Antibody Fv design against a Limnohabitans Lcl C-terminal domain-containing protein

The site on this Lcl C-terminal domain-containing protein, from an unclassified Limnohabitans, posed a problem of mixed chemistry. Acidic and basic side chains lay among histidines and small nonpolar patches, largely on loops and a helix, so an antibody had to cover the surface without stranding charged groups away from water. All structures and binding effects described here came from computation, with nothing measured in the laboratory.

Target sequence: MLKSMFKILTVSALPLLLLAGCERYESLPQCSSFLDTGHPVTLQLDPNGSALDKAEGLRWYRCSAGQRFSNAQCVGDAIELPRQEALAYATEFAARAGQPWRLPTVGEMATLKQDHCTNPALDTRVFPSIQITNYWTSSTSLNGPSMGCTVYTFNGNSICKEVVTQKRPFLLVMDAKP

Starting Fv: VH: QVQLQESGPGLVAPSQSLSITCTVSGFLLEENQMNWVRQPPGKGLEWLGMIGVRGITAYNSALKSRLSISKDNSKSQVFLKMNSLHTDDTARYYCARLSGSKRLYWGQGTTVTVSS VL: DIVLTQSPASLSASVGETVTITCRASGNVKSLLAWYQQKQGKSPQLLVYYAKHLEDGVPSRFSGSGSGTQYSLKINSLQPDDFGSYYCQHSSDGITFGGGTKLEIK

Folding the sequences together gives this model.
């Protein structure tokens, strides 16, 4: 009888801590809802399906590799590949395009991360069909050659313990000197 | 927790060079753009320049010939150098991290006095 | 280069009053505008980003508004802790600050 009451009092302290005492981490909104027409797009969007980050000297393809940009949308399926094959795909894509497209580094992907929204933590007005999953980067992992680094687009955080044989989508980026 | 700490010489003679180090913690320099801003006593804020994630620099055009910004990612340090100092370069010097929403998070700053 | 012109340069007000500070840009800054508060001897603290969005932990008596070339920071029901200097900031391929507004207790 009294043991249940003591457990209830302990549990009651936990709800009070969650409801009254914690700086309740406000759930972050989805970026598609948060970044509405009242928020500026911080990259320069070009009609060819690229986006320029002038400050970082980077030009992004606005679709995941394997998709085609058409009428402000990404058409077709994103390609999902093991890391080595994703790197090879970007090399082949660059040769066909005649431009130096490549996989981004973790640091370059970090420039896309939004601070106050998630799901995904990227501006979907720039990347209209970005998947909410792990995206390959060209960054090497300190956890050995069988691991690579990805960015989890839900929150924009990097993970450098991804097994390189995992099939993941990826973005394409190139240096953009005017 | 995110911290930025500026360290500078305090007092420097005119015509000499200023070197300030910003040491950061709680984030990676290879993932964040860094900025330098100064504030002369009793005056407003003046942007000096930036160093990007990839090490690309940009400078205030009025000061560009005298400024150099560099960083060492492995030491979590950003460096400001300013040559040919004048007494009106006396200011509090800040480093600041630029967020993805294009707003600044500031260090505490360090005061540099340029005087004979 | 974009020039930001703040007005007024200095403002006296009493606790409980409402004040408005303006920032005019020499060209369209597309709401890429932030507001900072700086208290004597302290570093600037972010209040508002993207012209109208409050930074986490900033009291709701602060509000930003505007678009294009004209922006405002409004402070309702001034508290003693609100006195200090205020700066607007624009960022694009560089950073520009307004000249500042000193808010003093009357």
């Amino acid at each position: 009888m009294l043991k249940s009451m003591f457990k209830i009092l302990t549990v009651s302290a936990l709800p009070l801590l969650l409801l009254a005492g914690c700086e309740r981490y406000e759930s972050l909104p989805q970026c598609s809802s948060f970044l509405d027409t009242g928020h500026p797009v911080t990259l320069q969007l070009d009609p060819n399906g690229s986006a320029l980050d002038k400050a970082e000297g980077l030009r992004w393809y606005r679709c995941s590799a394997g998709q085609r940009f058409s009428n402000a949308q990404c058409v077709g399926d994103a390609i999902e590949l093991p890391r080595q094959e994703a790197l090879a795909y970007a090399t082949e894509f660059a040769a066909r395009a005649g431009q130096p497209w490549r996989l981004p580094t973790v640091g370059e992907m970090a420039t896309l991360k939004q601070d106050h929204c998630t799901n995904p933590a990227l501006d979907t007005r720039v990347f209209p069909s970005i998947q909410i999953t792990n995206y390959w980067t060209s960054s090497t992992s300190l956890n050995g050659p069988s691991m690579g680094c990805t960015v989890y687009t839900f929150n924009g955080n990097s993970i450098c313990k991804e097994v390189v044989t995992q099939k993941r989508p990826f973005l394409l980026v190139m240096d953009a000197k005017p | 927790q995110v911290q930025l700490q500026e360290s500078g010489p305090g007092l420097v003679a005119p015509s000499q060079s200023l070197s300030i180090t910003c040491t950061v913690s709680g984030f990676l320099l290879e993932e964040n753009q860094m900025n330098w801003v100064r504030q002369p006593p009793g005056k407003g804020l003046e942007w000096l320049g930036m160093i990007g994630v990839r090490g690309i620099t940009a400078y205030n055009s009025a000061l560009k010939s005298r400024l150099s910004i560099s960083k060492d990612n492995s030491k979590s340090q950003v460096f400001l150098k300013m040559n040919s100092l004048h007494t009106d370069d006396t200011a509090r010097y800040y480093c600041a991290r630029l967020s993805g929403s294009k707003r600044l998070y500031w260090g505490q700053g360090t005061t540099v006095t340029v005087s004979s | 280069d974009i020039v930001l012109t703040q007005s007024p340069a200095s403002l006296s007000a009493s606790v409980g009053e409402t004040v408005t500070i303006t920032c005019r840009a020499s060209g369209n800054v597309k709401s890429l505008l932030a507001w900072y508060q700086q208290k004597q001897g302290k570093s600037p603290q972010l209040l508002v980003y993207y012209a109208k969005h409050l930074e986490d932990g900033v009291p709701s008596r602060f509000s930003g508004s505007g678009s294009g070339t004209q922006y405002s920071l409004k402070i309702n029901s001034l508290q003693p802790d609100d006195f200090g200097s205020y700066y607007c900031q624009h960022s694009s391929d560089g950073i520009t600050f307004g000249g500042g507004t000193k808010l003093e207790i009357k």

Residues were numbered sequentially along each chain, without an antibody numbering scheme. In the starting model, heavy-chain CDR-H2 lay against target Glu56 and Glu108, CDR-H3 met target Asp115 and His116, and the light chain covered target His39 and Pro40. Each mutant was built on the current lead and compared with it, beginning with the starting Fv.

1. The first mutant had four light-chain substitutions: glycine in place of Ser31, arginine in place of Leu32, histidine in place of Tyr49 and serine in place of Asp56. It was far inferior by the score. Light-chain Arg32 and His49 still rested on target Pro40 and His116, respectively, Gly31 still grazed Pro40, and Ser56 lost a faint contact with His116. A charge against the nonpolar proline ring may have been costly, but no single substitution could be blamed.

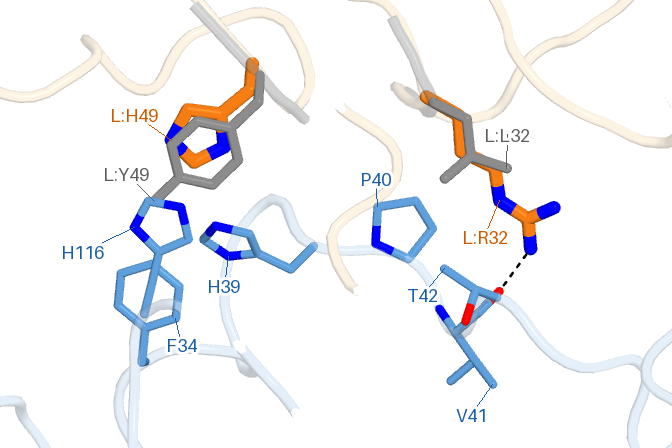
Light-chain arginine in place of Leu32 and histidine in place of Tyr49 near target Pro40 and His116, with old side chains gray, new ones orange and target residues blue. Dashes in these pictures mark polar contacts in a single prediction; the text follows the consensus of the predictions, so the two can differ.

2. Arginine in place of heavy-chain Ser99 was predicted to weaken binding. The serine's hydrogen bond to target Asp115 gave way to packing and a salt bridge, and light-chain Lys30 gained contact with target Pro40. Heavy-chain Arg103 already paired with Asp115, so a second bulky cation there may have added more crowding than attraction.

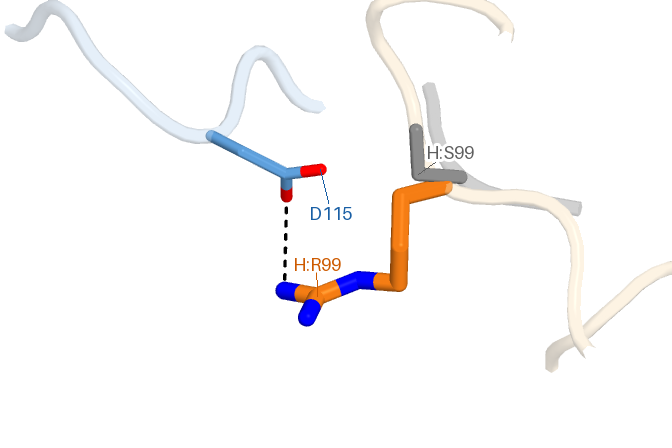
Arginine in place of heavy-chain Ser99, beside target Asp115.

3. This mutant combined aspartates in place of heavy-chain Glu31 and Gly52 with tyrosine in place of light-chain Leu32 and phenylalanine in place of light-chain Tyr50. The predicted effect was strongly negative. No reliable binding arrangement emerged, so the new contacts could not be read. Heavy-chain Gly52 had sat near target Glu56, where an added acid could be repelled, but that explanation remained a guess.

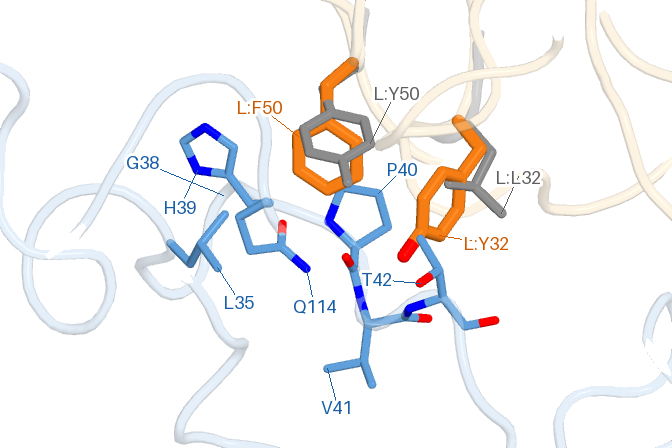
Light-chain phenylalanine in place of Tyr50 and tyrosine in place of Leu32, overlaid on the earlier pose near target His39, Pro40 and Thr42.

4. With arginine in place of heavy-chain Ile56, the Fv was superior by the score and became the current lead. Isoleucine had only brushed target Ala55, Glu56 and Gly57, and arginine did likewise while also reaching Lys54. Heavy-chain Gln33 gained a hydrogen bond to target Glu56, whereas heavy-chain Met50 left target Ala55 and light-chain Asp93 lost its salt bridge to target Lys54. These exchanges did not clearly explain the gain, though a cation may have suited the nearby glutamate.

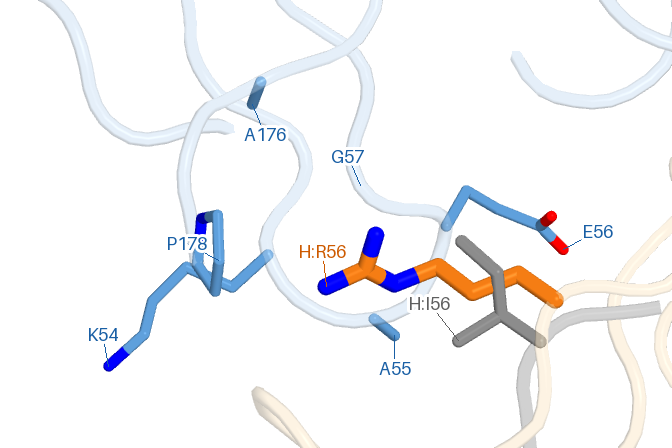
Arginine in place of heavy-chain Ile56, near target Lys54, Ala55, Glu56 and Gly57.

5. Glutamate in place of light-chain His53 was predicted to strengthen binding and was carried forward. Like the histidine, it packed against target His39 and hydrogen-bonded to it, and it added contact with target Phe34. A carboxylate is a good acceptor for a histidine NH, which may have outweighed the loss of backbone hydrogen bonds from heavy-chain Gly100 and Ser101 to target Asp115.

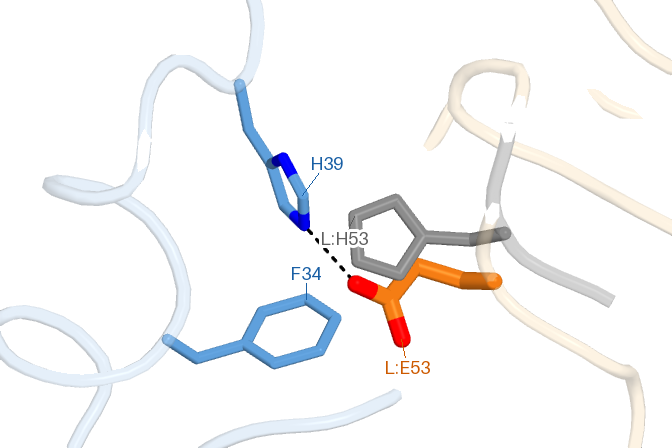
Glutamate in place of light-chain His53, with target Phe34 and His39.

6. Lysine in place of heavy-chain Ser101 had a large negative predicted effect. The serine had hydrogen-bonded to target Asp115, whereas the lysine paired with target Asp53 and lay against Thr111. Light-chain Leu32 and Tyr50 lost contact with target Thr42 and Phe34, respectively, suggesting that the long side chain was accommodated at the expense of the wider fit.

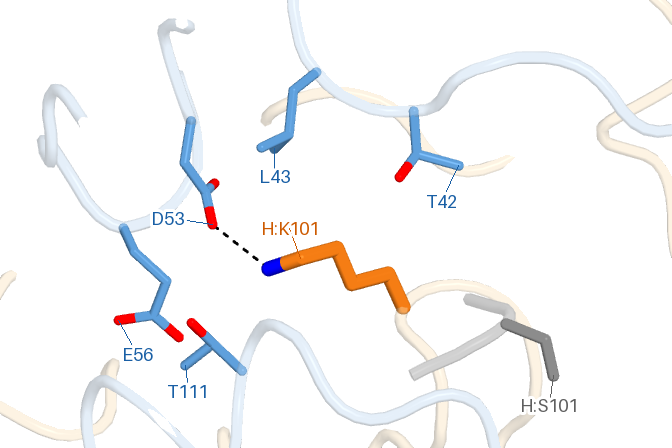
Lysine in place of heavy-chain Ser101 near target Asp53 and Thr111, with the old binder overlaid on the new pose.

7. Here the heavy chain received glutamine in place of Glu31 and asparagine in place of Gly100, and the light chain isoleucine in place of Leu32 and aspartate in place of Ser92. The predicted effect was positive, and all four entered the current lead. Heavy-chain Gly100 had scarcely met the target, but Asn100 hydrogen-bonded to the backbone of target Ala110, Thr111 and Lys113 and packed against Thr111. An amide suits the exposed backbone at a helix end. Light-chain Asp92 formed a salt bridge with target Lys54, where serine had only skimmed Ala55. Heavy-chain Gln31 and light-chain Ile32 kept their predecessors' contacts, and light-chain Tyr50 exchanged target Phe34 for Thr42. The new polar bonds were plausible contributors, but neither substitution was tested alone.

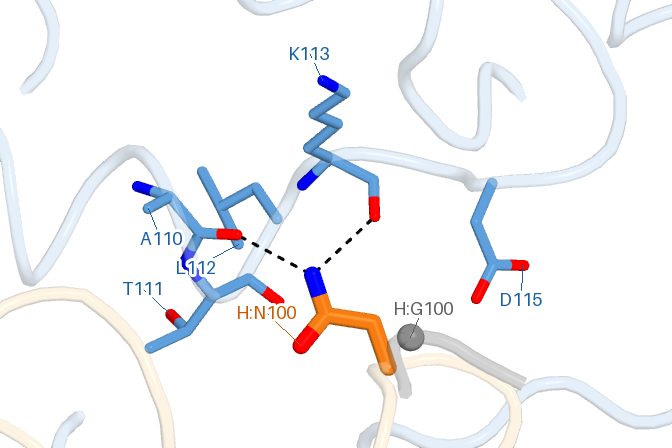
Asparagine in place of heavy-chain Gly100, beside target Ala110, Thr111 and Lys113.

8. Arginine in place of heavy-chain Lys102 left predicted binding essentially unchanged and was not kept. Both residues lay against target Thr42, and arginine added a hydrogen bond to its backbone. That bond may merely have replaced one to water.

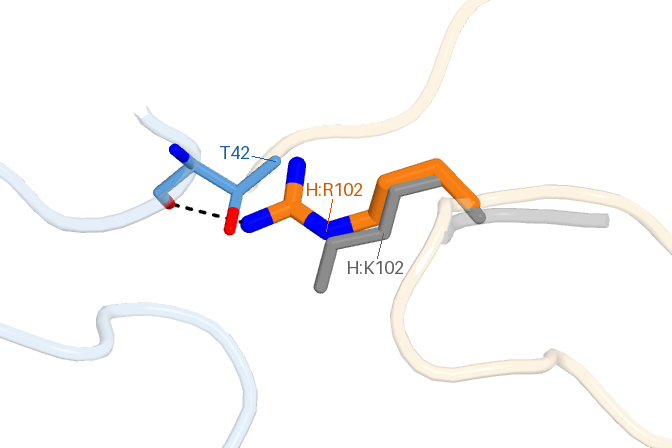
Arginine in place of heavy-chain Lys102, with target Thr42.

9. Lysine in place of heavy-chain Ser101, now on the updated lead, was inferior by the score. It gave up the hydrogen bond to target Asp115 for glancing contacts with Phe34, Asp115 and His116. Heavy-chain Asn100 also lost its bond to target Ala110 and its packing on Thr111. Both lysine mutants thus pointed to a preference for the small hydroxyl.

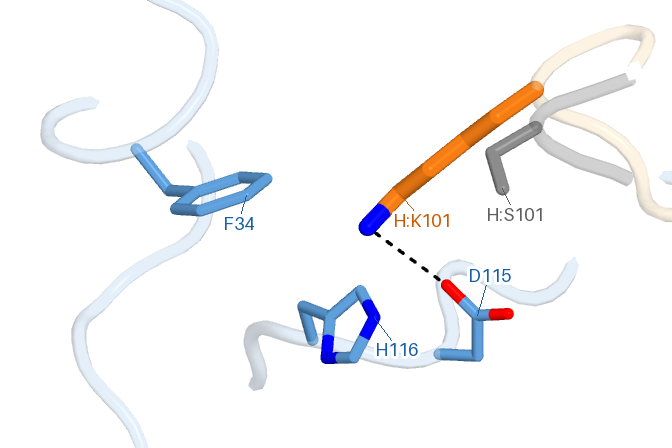
Lysine in place of heavy-chain Ser101, near target Phe34, Asp115 and His116.

10. Leucine in place of heavy-chain Ser101 and glutamate in place of heavy-chain Arg103 came with tyrosine in place of light-chain Glu53 and glutamate in place of light-chain Asp92. Together they were predicted to weaken binding greatly. Target Asp115 lost its bonds to heavy-chain residues 99, 101 and 103, and target His116 lost its hydrogen bond to the arginine. Light-chain Tyr53 still bonded to target His39 and added a bond to the Thr37 backbone, while light-chain Glu92 still paired with target Lys54. Stripping Asp115 of partners and putting another acid nearby seemed the likeliest cause, although it was not isolated.

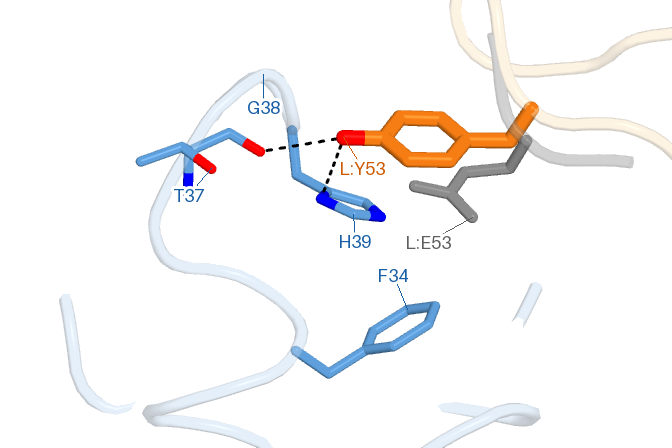
Tyrosine in place of light-chain Glu53, with target Phe34, Thr37, Gly38 and His39.

11. Glycine in place of light-chain Ser31 was about level by the score, and the serine stayed. Either residue only grazed target Pro40. This suggested that the first mutant had suffered from its other substitutions, though the background differed.

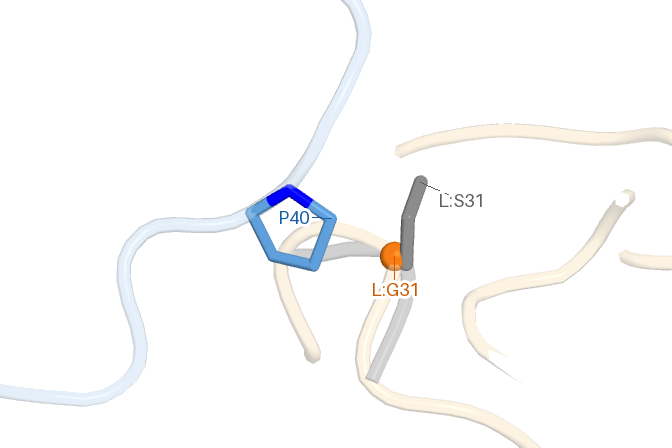
Glycine in place of light-chain Ser31, near target Pro40.

12. The predicted effect of arginine in place of heavy-chain Ala58 was neutral, so it was not adopted. Alanine had made no consistent contact, and arginine only just reached target Lys54 and Ala55. Heavy-chain Arg56 shifted its packing from target Ala55 to Gly57. Position 58 appeared too peripheral to matter much.

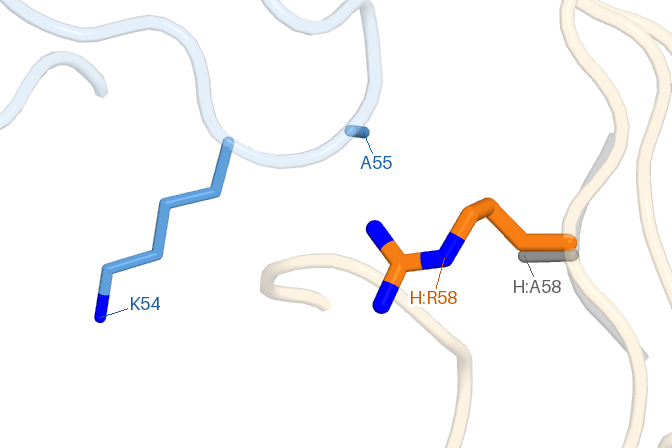
Arginine in place of heavy-chain Ala58, near target Lys54 and Ala55.

13. Tyrosine in place of heavy-chain Arg54 was predicted to weaken binding sharply. The arginine had formed salt bridges with target Glu108 and Asp175 and packed against Leu58. Tyrosine retained only packing on Glu108, and light-chain Tyr50 lost contact with target Thr42. The two salt bridges apparently mattered more than any repulsion from nearby target Arg102.

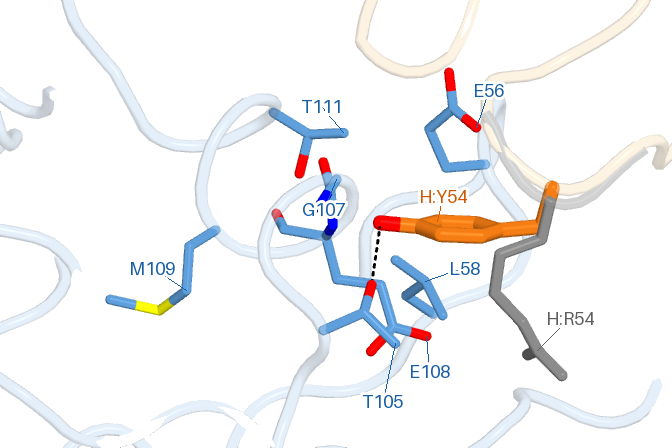
Tyrosine in place of heavy-chain Arg54, among target Glu56, Leu58 and Glu108.

14. A mutant with arginine in place of light-chain Tyr50 proved far inferior by the score. Tyrosine had covered target His39, Pro40 and Thr42, while arginine reached only the first two. A flat ring probably fitted this uncharged patch better than a flexible cation that needed hydration.

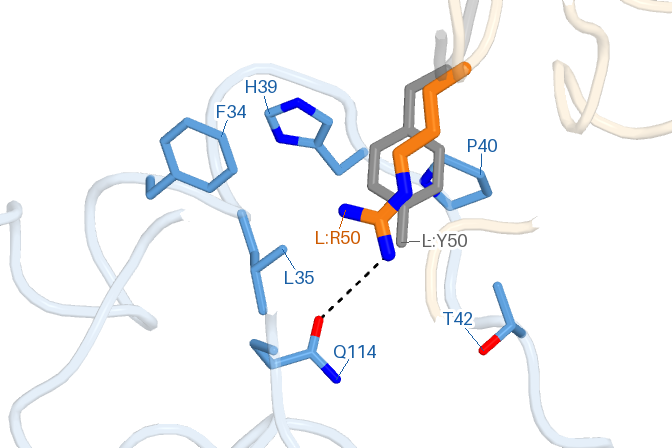
Arginine in place of light-chain Tyr50, near target His39, Pro40 and Thr42.

15. For phenylalanine in place of heavy-chain Arg54, the predicted effect was strongly negative. The ring lay against target Thr105 and Glu108, but both salt bridges and the Leu58 contact disappeared. Extra contacts from heavy-chain Val53 and Asn100 did not compensate. As with tyrosine, ring packing seemed a poor exchange for charge pairing.

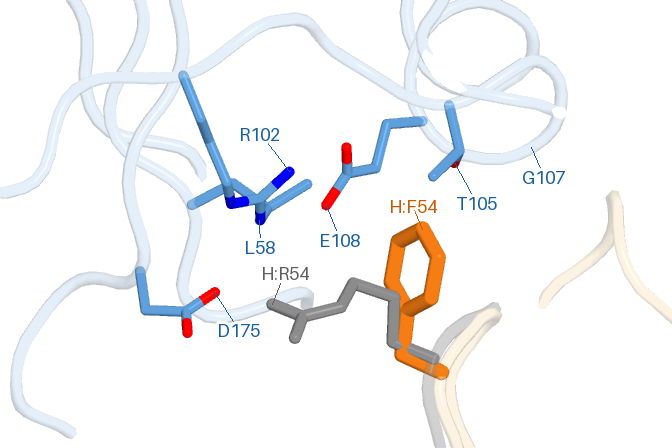
Phenylalanine in place of heavy-chain Arg54, among target Leu58, Arg102, Thr105, Glu108 and Asp175.

The best design overall was mutant 7, which was far superior to the start by the score and had a confidently modelled interface. It carried heavy-chain Gln31, Arg56 and Asn100 and light-chain Ile32, Glu53 and Asp92. In its model, heavy-chain Arg56 hydrogen-bonded to the backbone of target Ala55, and heavy-chain Met50 again packed against that residue.

Final Fv: VH: QVQLQESGPGLVAPSQSLSITCTVSGFLLEQNQMNWVRQPPGKGLEWLGMIGVRGRTAYNSALKSRLSISKDNSKSQVFLKMNSLHTDDTARYYCARLSNSKRLYWGQGTTVTVSS VL: DIVLTQSPASLSASVGETVTITCRASGNVKSILAWYQQKQGKSPQLLVYYAKELEDGVPSRFSGSGSGTQYSLKINSLQPDDFGSYYCQHSDDGITFGGGTKLEIK

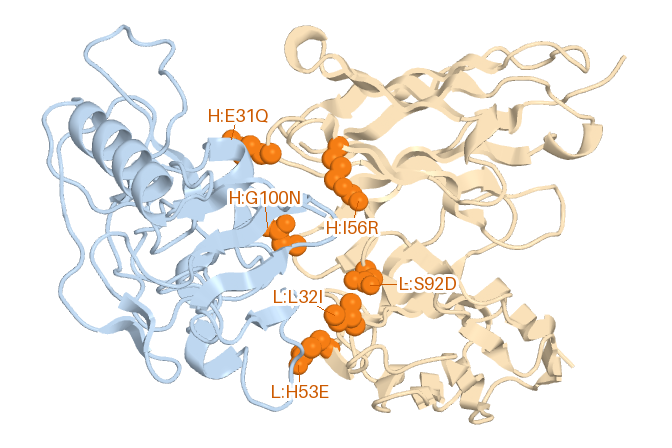
The final complex, with the target pale blue, the Fv pale orange and side chains that differ from the start as orange spheres.

On the heavy chain, the predictions favored Arg54 between target Glu108 and Asp175, Arg56 near target Glu56, and small serines at 99 and 101 working with Arg103 around target Asp115. On the light chain, they favored aromatic Tyr50 over target His39, Pro40 and Thr42, and Glu53 against His39. Heavy-chain Asn100 at the target helix end, light-chain Asp92 facing target Lys54 and aliphatic light-chain Ile32 on target Pro40 were supported only as part of a group. The predictions argued against aromatic rings at heavy-chain 54, long cations at heavy-chain 99 or 101 or light-chain 50, and, less certainly, an acid at heavy-chain 103.